Shaping a minibinder against an HD domain-containing protein

A phenylalanine on one of the target's helices is the landmark of this site, which also holds small and aliphatic side chains, with polar and charged ones around them. The target is an HD domain-containing protein from unclassified Caudoviricetes, and the binder is a 76-residue minibinder. All structures and binding outcomes here are computed, not measured.

Target sequence: MQEQLTIAVPLAIEYHGEQKYGDSDLPYIYHLNCVDQLIISAYAPKDRGHGEPYSKEPGDEIDNLRAIAFLHDILEDTTCTVFDLIDAGLSDDVINAVIAITKKGDSYEDYLRIVMSNPLALKVKTADTATNLAHSIFDKNEHRIEKYSRQLDILKGFEQL

Starting binder: MSKELQEALEEMGALAKKIANDDDEEISDEDMAELHQLKDEALKATVNNGPDYVIAEMLFDVFISMIKTIKEFKKQ

A model of the two together, with the target as the first chain:
């Protein structure tokens, strides 16, 4: 199995193209990189030496989480399809998590149930929500701060159960 | 999120934005120390290991990530 992150990053760059993050001039890959860095901080093995790779072998949890972080909006925002992900060599674990994050439920509650059913999706969605909360604080957008703070509390509560 | 925590995080965010937009390619030791001081103040506004404590730790890491990523994009 090839390292999932190595497959994911080029796909994210290709498909997101010149997409910008929100109302900013920052490229969308900026947002994806922020989510990835939070994944590393939260879930990378603590016993690694300085400068060593975060992943110890292809398809381990951190490799999958990082790949999902880069791909989490690719089905929603781009022309990329599930078949493109399969053809690129991504594993079922990565692809299923991206689908779970992308699933448009009938309600936010239904969407959360889908995300909660996939532990990898839950971890990445939590990181994505925390990243959005941080930007809302940057912008002093009180409505978005309240929204994402509430969503983050819900997601963290599920991780603890 | 308590109002005290939100105010602390807004102060941290304002500093992070200032650092991200300065001319330095890296976060200086002085700036990092100030960010850590604000992190400690934010954590004191929370119940140890409660939901807000976890949020504060996560957001500090996000702010650091945001600074580093913005500086990296400026190099290019």
């Amino acid at each position: 199995m090839q390292e999932q992150l190595t497959i994911a990053v080029p796909l994210a760059i290709e498909y997101h193209g010149e997409q910008k993050y929100g109302d900013s001039d920052l490229p969308y890959i900026y947002h994806l990189n922020c989510v990835d860095q939070l994944i590393i901080s939260a879930y990378a093995p603590k016993d690694r030496g300085h400068g060593e790779p975060y992943s110890k072998e292809p398809g381990d949890e951190i490799d999958n989480l990082r790949a999902i972080a880069f791909l989490h909006d690719i089905l929603e925002d781009t022309t990329c399809t599930v078949f493109d992900l399969i053809d690129a060599g991504l594993s079922d674990d990565v692809i299923n998590a991206v689908i779970a994050i992308t699933k448009k439920g009938d309600s936010y509650e239904d969407y959360l149930r889908i995300v909660m059913s996939n532990p990898l999706a839950l971890k990445v969605k939590t990181a994505d929500t925390a990243t959005n909360l941080a930007h809302s604080i940057f912008d002093k957008n009180e409505h978005r701060i309240e929204k994402y703070s509430r969503q983050l509390d819900i997601l963290k509560g599920f991780e603890q159960l | 999120m308590s109002k005290e925590l939100q105010e602390a995080l807004e102060e941290m965010g304002a500093l992070a934005k200032k650092i991200a937009n300065d001319d330095d390619e890296e976060i200086s030791d002085e700036d990092m120390a100030e960010l850590h001081q604000l992190k400690d103040e934010a954590l004191k506004a929370t119940v140890n290991n409660g939901p807000d404590y976890v949020i504060a730790e996560m957001l500090f890491d996000v702010f650091i990530s945001m600074i580093k990523t913005i500086k990296e994009f400026k190099k290019q």

The binder's first and third helices both meet that phenylalanine, target F138, and the third runs across the site from target K156 to Y30. Mutations always refer to the binder, and each variant is built on the best design so far.

1. Is the M66P/I70K variant a tighter or a looser binder than the starting design? Prediction: Far looser. Binder M66 rests against target H135 and F138, and binder I70 against target Y30, but the variant cannot be placed reliably. Proline probably disrupts the third helix, though the new lysine may contribute too.

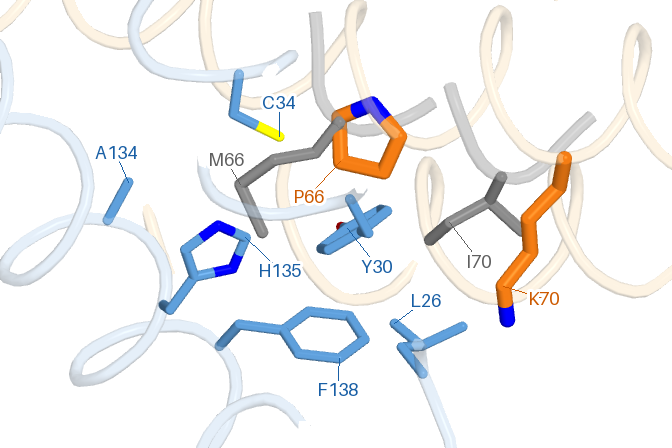
M66P/I70K near target Y30, H135 and F138, with old side chains gray, new ones orange and target residues blue. Throughout, dashed lines are the polar contacts of just the one model drawn; some don't hold up in repeat predictions, and the text doesn't count them.

2. Following M66V, how does the binder compare with the starting design? Prediction: It binds worse. Valine still touches target F138 but loses methionine's contact with target H135. A short, branched side chain seems to lack the reach needed here, and the starting design stays.

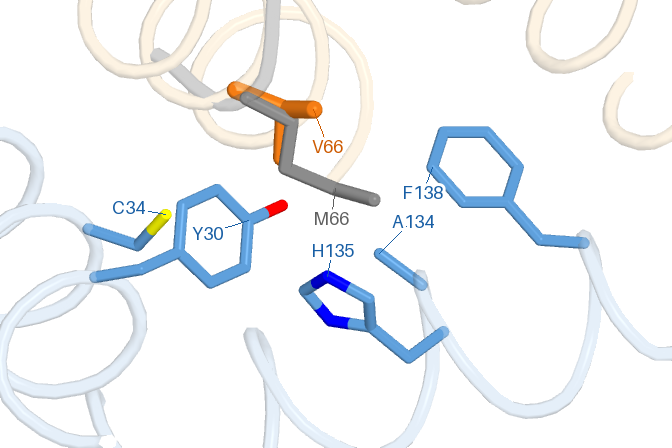
M66V beside target A134, H135 and F138.

3. Is Q6L a gain-of-affinity mutation? Prediction: Yes, affinity improves. Glutamine hydrogen-bonds to target E142 and leans on target I145; leucine keeps only the latter contact. Elsewhere, the backbone of binder M1 gains a hydrogen bond to target D153, while binder L9 eases away from target I137. A nonpolar neighbor may suit target I145 well enough to outweigh the lost bond. Q6L is carried forward.

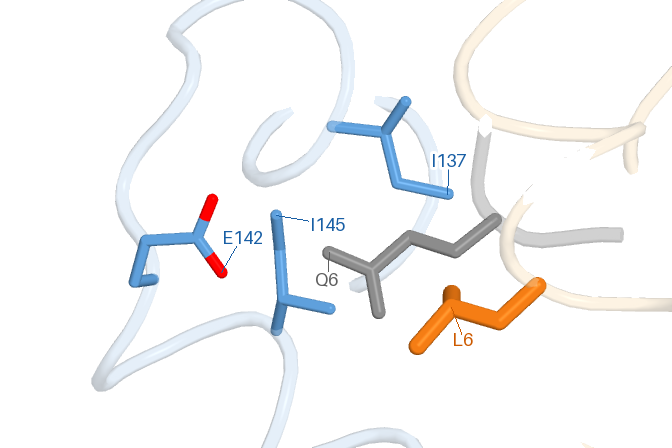
Q6L with target I137, E142 and I145.

4. What is L9E/V62F likely to do to binding? Prediction: Diminish it greatly. Beforehand, binder L9 only grazes target I137, while binder V62 nestles among target L38, T131 and A134. Afterward, no dependable bound arrangement emerges. The ring may be too big for valine's place, and glutamate may be unwelcome in place of leucine, but their effects cannot be separated.

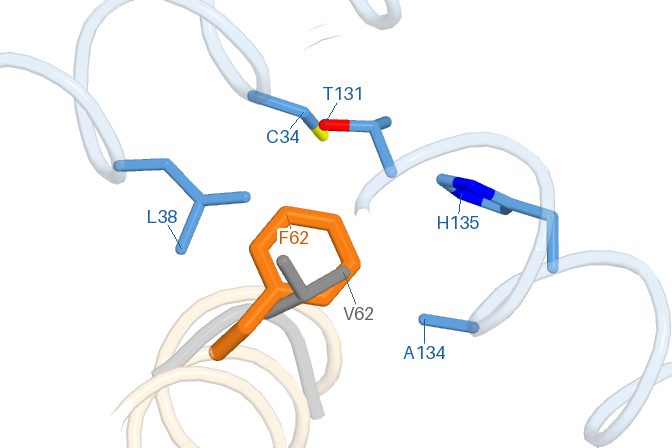
V62F among target L38, T131 and A134.

5. How does L59M fare against the best design so far? Prediction: It probably outperforms it. Leucine contacts target L133 and A134, and methionine keeps both while also reaching target A130. Its flexible, unbranched chain plausibly fits better into the shallow space over the two alanines. L59M is kept alongside Q6L.

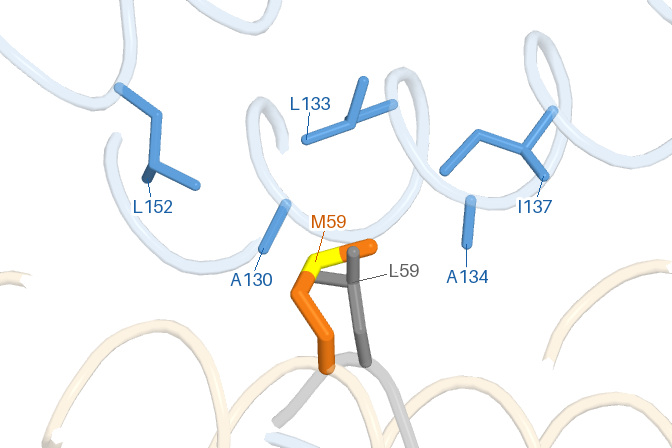
L59M against target A130, L133 and A134.

6. If the best design so far acquires E10K/M59Y, which way does binding move? Prediction: Sharply downward. Lysine turns a like-charge pairing with target E142 into a salt bridge and touches target I145. Tyrosine retains methionine's partners and hydrogen-bonds to the backbone of target A130. These favorable-looking contacts do not explain the drop. Binder M1 and V54 lose their packing on target S149 and K156, so the fit may suffer elsewhere.

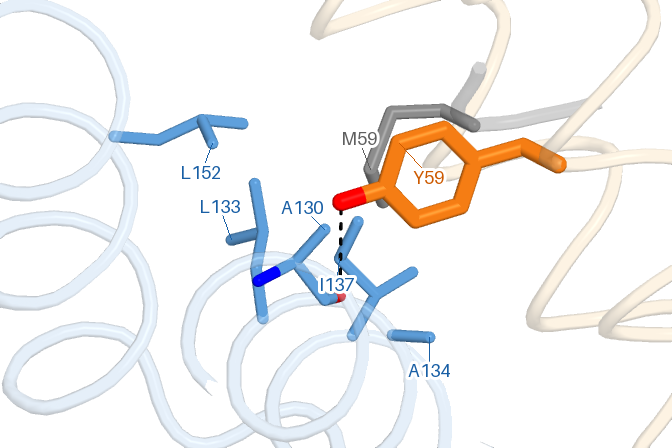
M59Y facing target A130, L133 and A134.

7. Does D61S make a tighter or a looser binder than the best design so far? Prediction: Looser. Both side chains hydrogen-bond to target S41, but only aspartate also lies snugly against it. Binder M58 loses touch with target A130 as well. Keeping the hydrogen bond is apparently not enough when the side chain covers less surface.

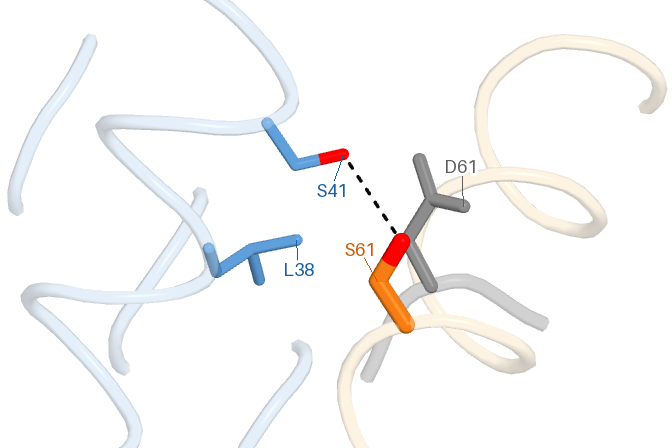
D61S next to target L38 and S41.

8. Following L9W, how does the binder compare with the best design so far? Prediction: It binds worse. Despite its size, tryptophan only skims target I137, as leucine does. The changes appear on the binder's third helix, where D52 gains a salt bridge to target K156, but V54 leaves that lysine and V62 leaves target A130. The extra bulk may disturb how the binder's helices sit together.

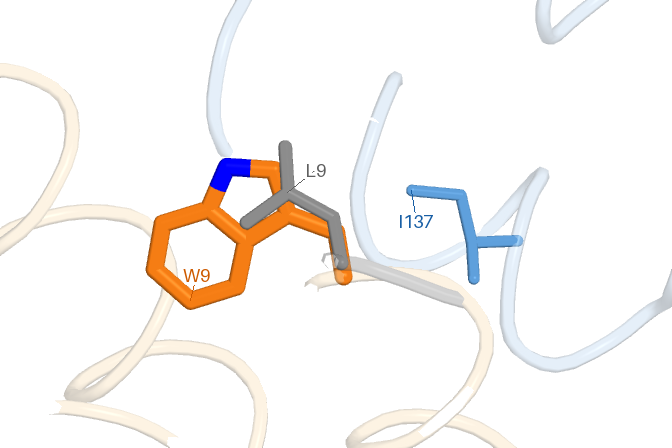
L9W and target I137.

9. Does L9I bring a gain in affinity? Prediction: No, affinity is about the same. Isoleucine remains at the fringe of target I137, and a new contact between binder E10 and that residue brings no evident benefit. The position seems to tolerate a nonpolar side chain of similar size. Leucine stays.

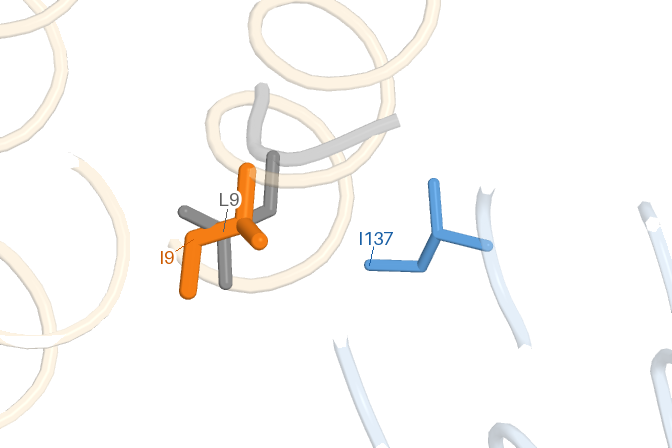
L9I alongside target I137.

10. What is V62W likely to do to binding? Prediction: Weaken it severely. Tryptophan keeps target L38, T131 and A134, loses A130 and extends to H135 and F138. The binder shifts, and its M1 and L6 lose their hold on target S149, D153 and I145. A large ring in the middle of the interface probably levers distant contacts apart.

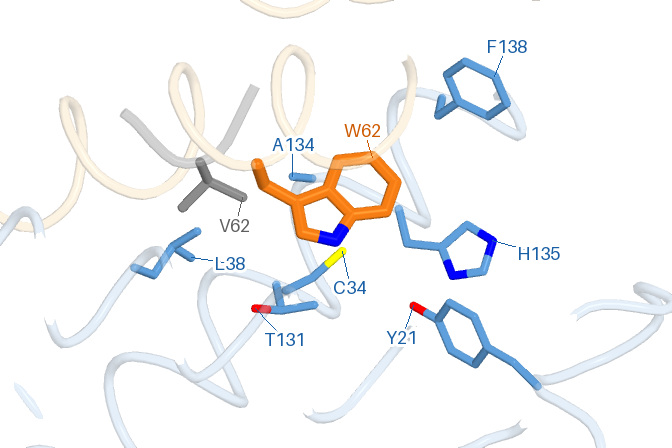
V62W surrounded by target L38, T131, A134, H135 and F138.

11. How does L6F/F73Y measure up to the best design so far? Prediction: It probably falls far short. Phenylalanine at binder position 6 meets target I145 just as leucine does. At binder position 73, tyrosine keeps target P27 but trades I29 and Y30 for L26. Binder K17 also loses a hydrogen bond to the backbone of target F138. Either the added ring or the added hydroxyl could be responsible.

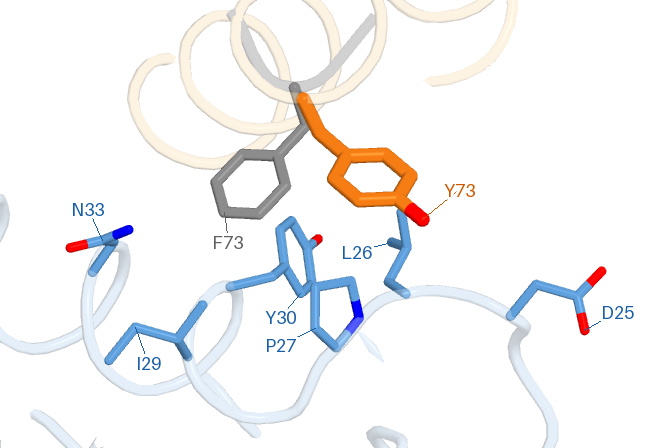
F73Y near target L26, P27, I29 and Y30.

12. Were the best design so far to acquire E10F/I55E, where would binding go? Prediction: Steeply down. Phenylalanine removes a negative charge near target E142 and settles on target I137 and I145. Binder I55, which lies against target L152 and K156, becomes a glutamate that loses the lysine and sits near the negative target D153, though it hydrogen-bonds to that residue's backbone. Repulsion is a plausible cause, but neither mutation is tested alone.

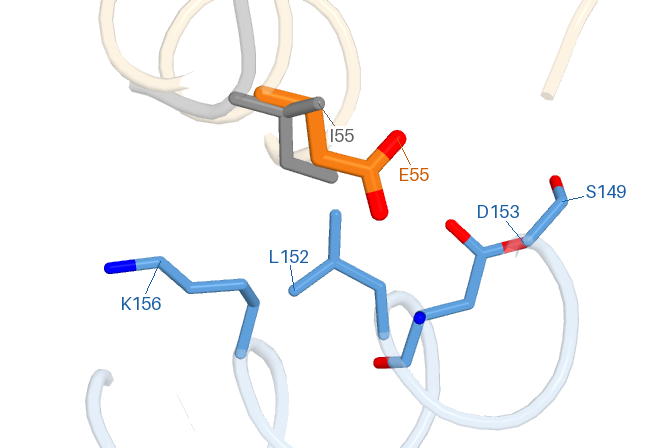
I55E with target L152, D153 and K156.

13. Is the M1F/A16K variant tighter or looser than the best design so far? Prediction: Much looser. Binder M1 touches target S149 and bonds through its backbone to target D153, while binder A16 sits against target F138. With both replaced, the binder's placement becomes uncertain. Lysine may crowd the target's ring, although the new phenylalanine could also be at fault.

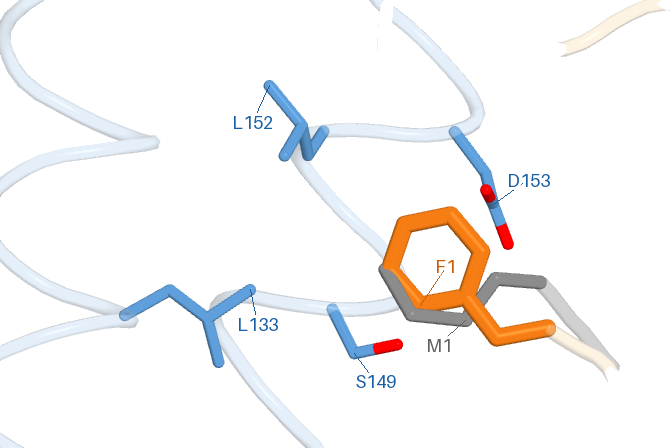
M1F laid onto the earlier design's pose, near target S149, L152 and D153.

14. After L6W, how does binding compare with that of the best design so far? Prediction: It is far worse. Leucine contacts only target I145, whereas tryptophan also spreads over target L133, I137 and S149. Meanwhile binder M1, V54 and M58 lose target S149, K156 and T126, respectively. The ring seems to win its contacts at the expense of the wider fit.

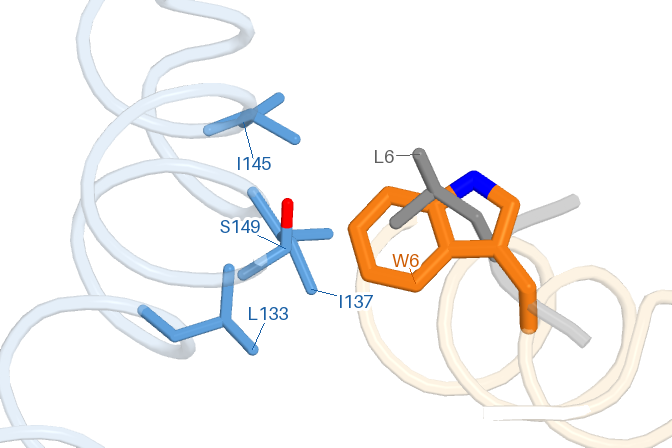
L6W amid target L133, I137, I145 and S149.

15. Is A16S/M66E a gain-of-affinity pair? Prediction: No, it greatly reduces affinity. Serine preserves alanine's contact with target F138. Glutamate keeps methionine's contacts with target A134, H135 and F138, adds C34, and hydrogen-bonds to target Y30 and H135. Those bonds may not repay the cost of taking a charge out of water, though serine's polarity could matter too.

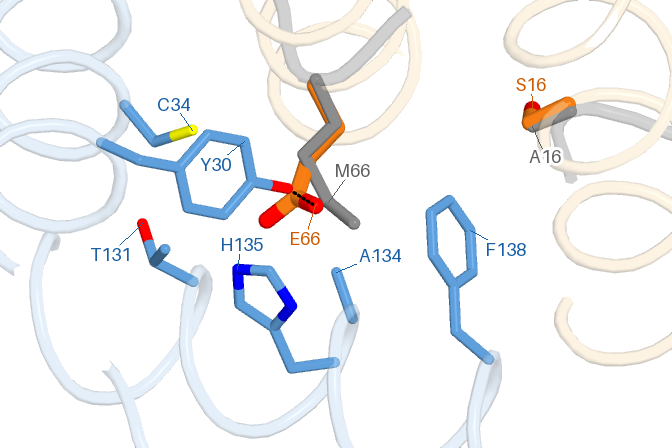
A16S/M66E around target Y30, H135 and F138.

16. What is S65A/T69Q likely to do to binding? Prediction: Likely enhance it. Serine hardly reaches target C34 and Q37, whereas alanine sits against Q37. Glutamine keeps threonine's contacts with target Y30 and C34 and adds packing and a hydrogen bond with target N33. Both new residues also favor a helix more than the old ones, so either or both may help. The pair is carried forward.

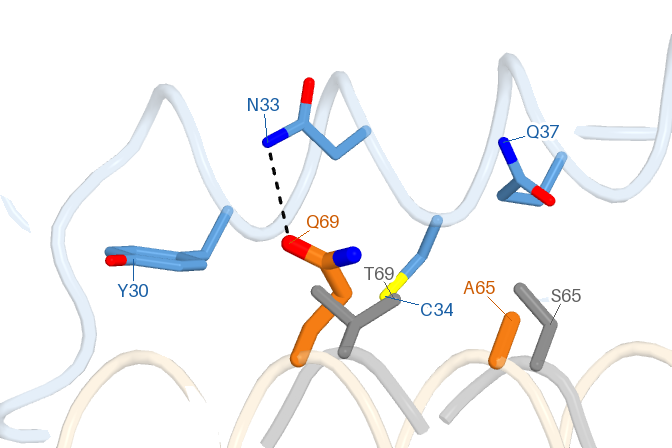
S65A/T69Q opposite target Y30, N33, C34 and Q37.

17. How does F63I fare against the best design so far? Prediction: It probably underperforms by a wide margin. Phenylalanine covers target A134, I137 and F138, while isoleucine merely brushes A134. Binder M1 and L6 also slip off target S149 and I145. The ring's reach appears necessary to cover this nonpolar patch, and phenylalanine stays.

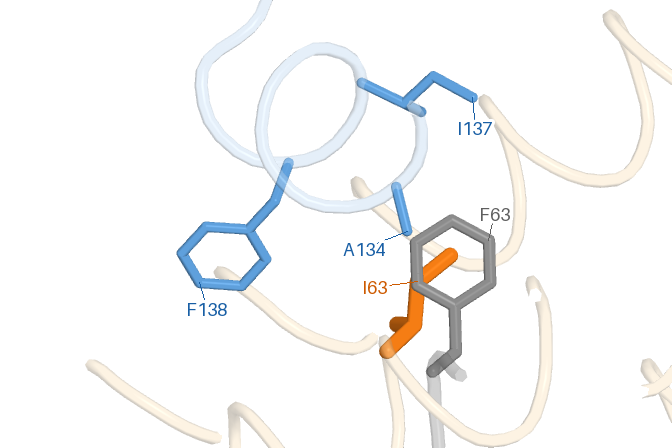
F63I beside target A134, I137 and F138.

The best design overall carries Q6->L/L59->M/S65->A/T69->Q. It is predicted to bind far better than the starting design, with a confidently modelled interface.

Final binder: MSKELLEALEEMGALAKKIANDDDEEISDEDMAELHQLKDEALKATVNNGPDYVIAEMMFDVFIAMIKQIKEFKKQ

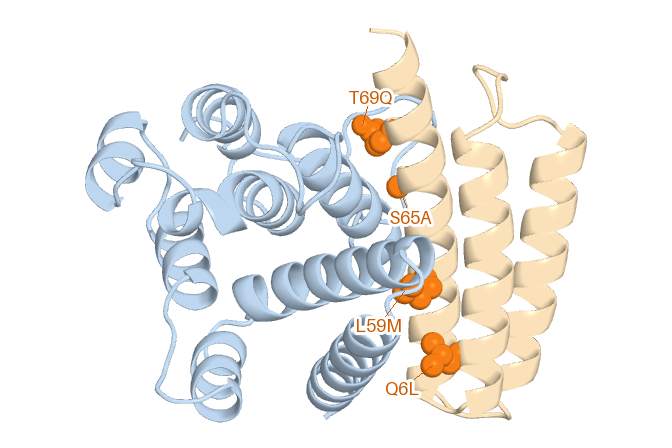
The whole final complex, with the target pale blue, the binder pale orange and side chains that differ from the start as orange spheres.

What does this target want from a binder? The predictions favor a closely fitted nonpolar face against the target helix running from A130 to F138. The binder's third helix supplies most of it: flexible methionines at 59 and 66, a small valine at 62 and an aromatic ring at 63. Around that core, they favor binder leucine 6 against target I145, aspartate 61 against target S41, and alanine 65 together with glutamine 69 facing target Q37 and N33.

The predictions argue against tryptophan at binder positions 6, 9 and 62, and against shortening the side chains at 61, 63 and 66. Proline within the third helix and charges in place of nonpolar contact residues also look risky, though that evidence comes only from paired mutations. Extra contacts, even salt bridges, often accompany worse predicted binding, so the side chain to prefer is one that fills its place without dislodging the rest of the interface.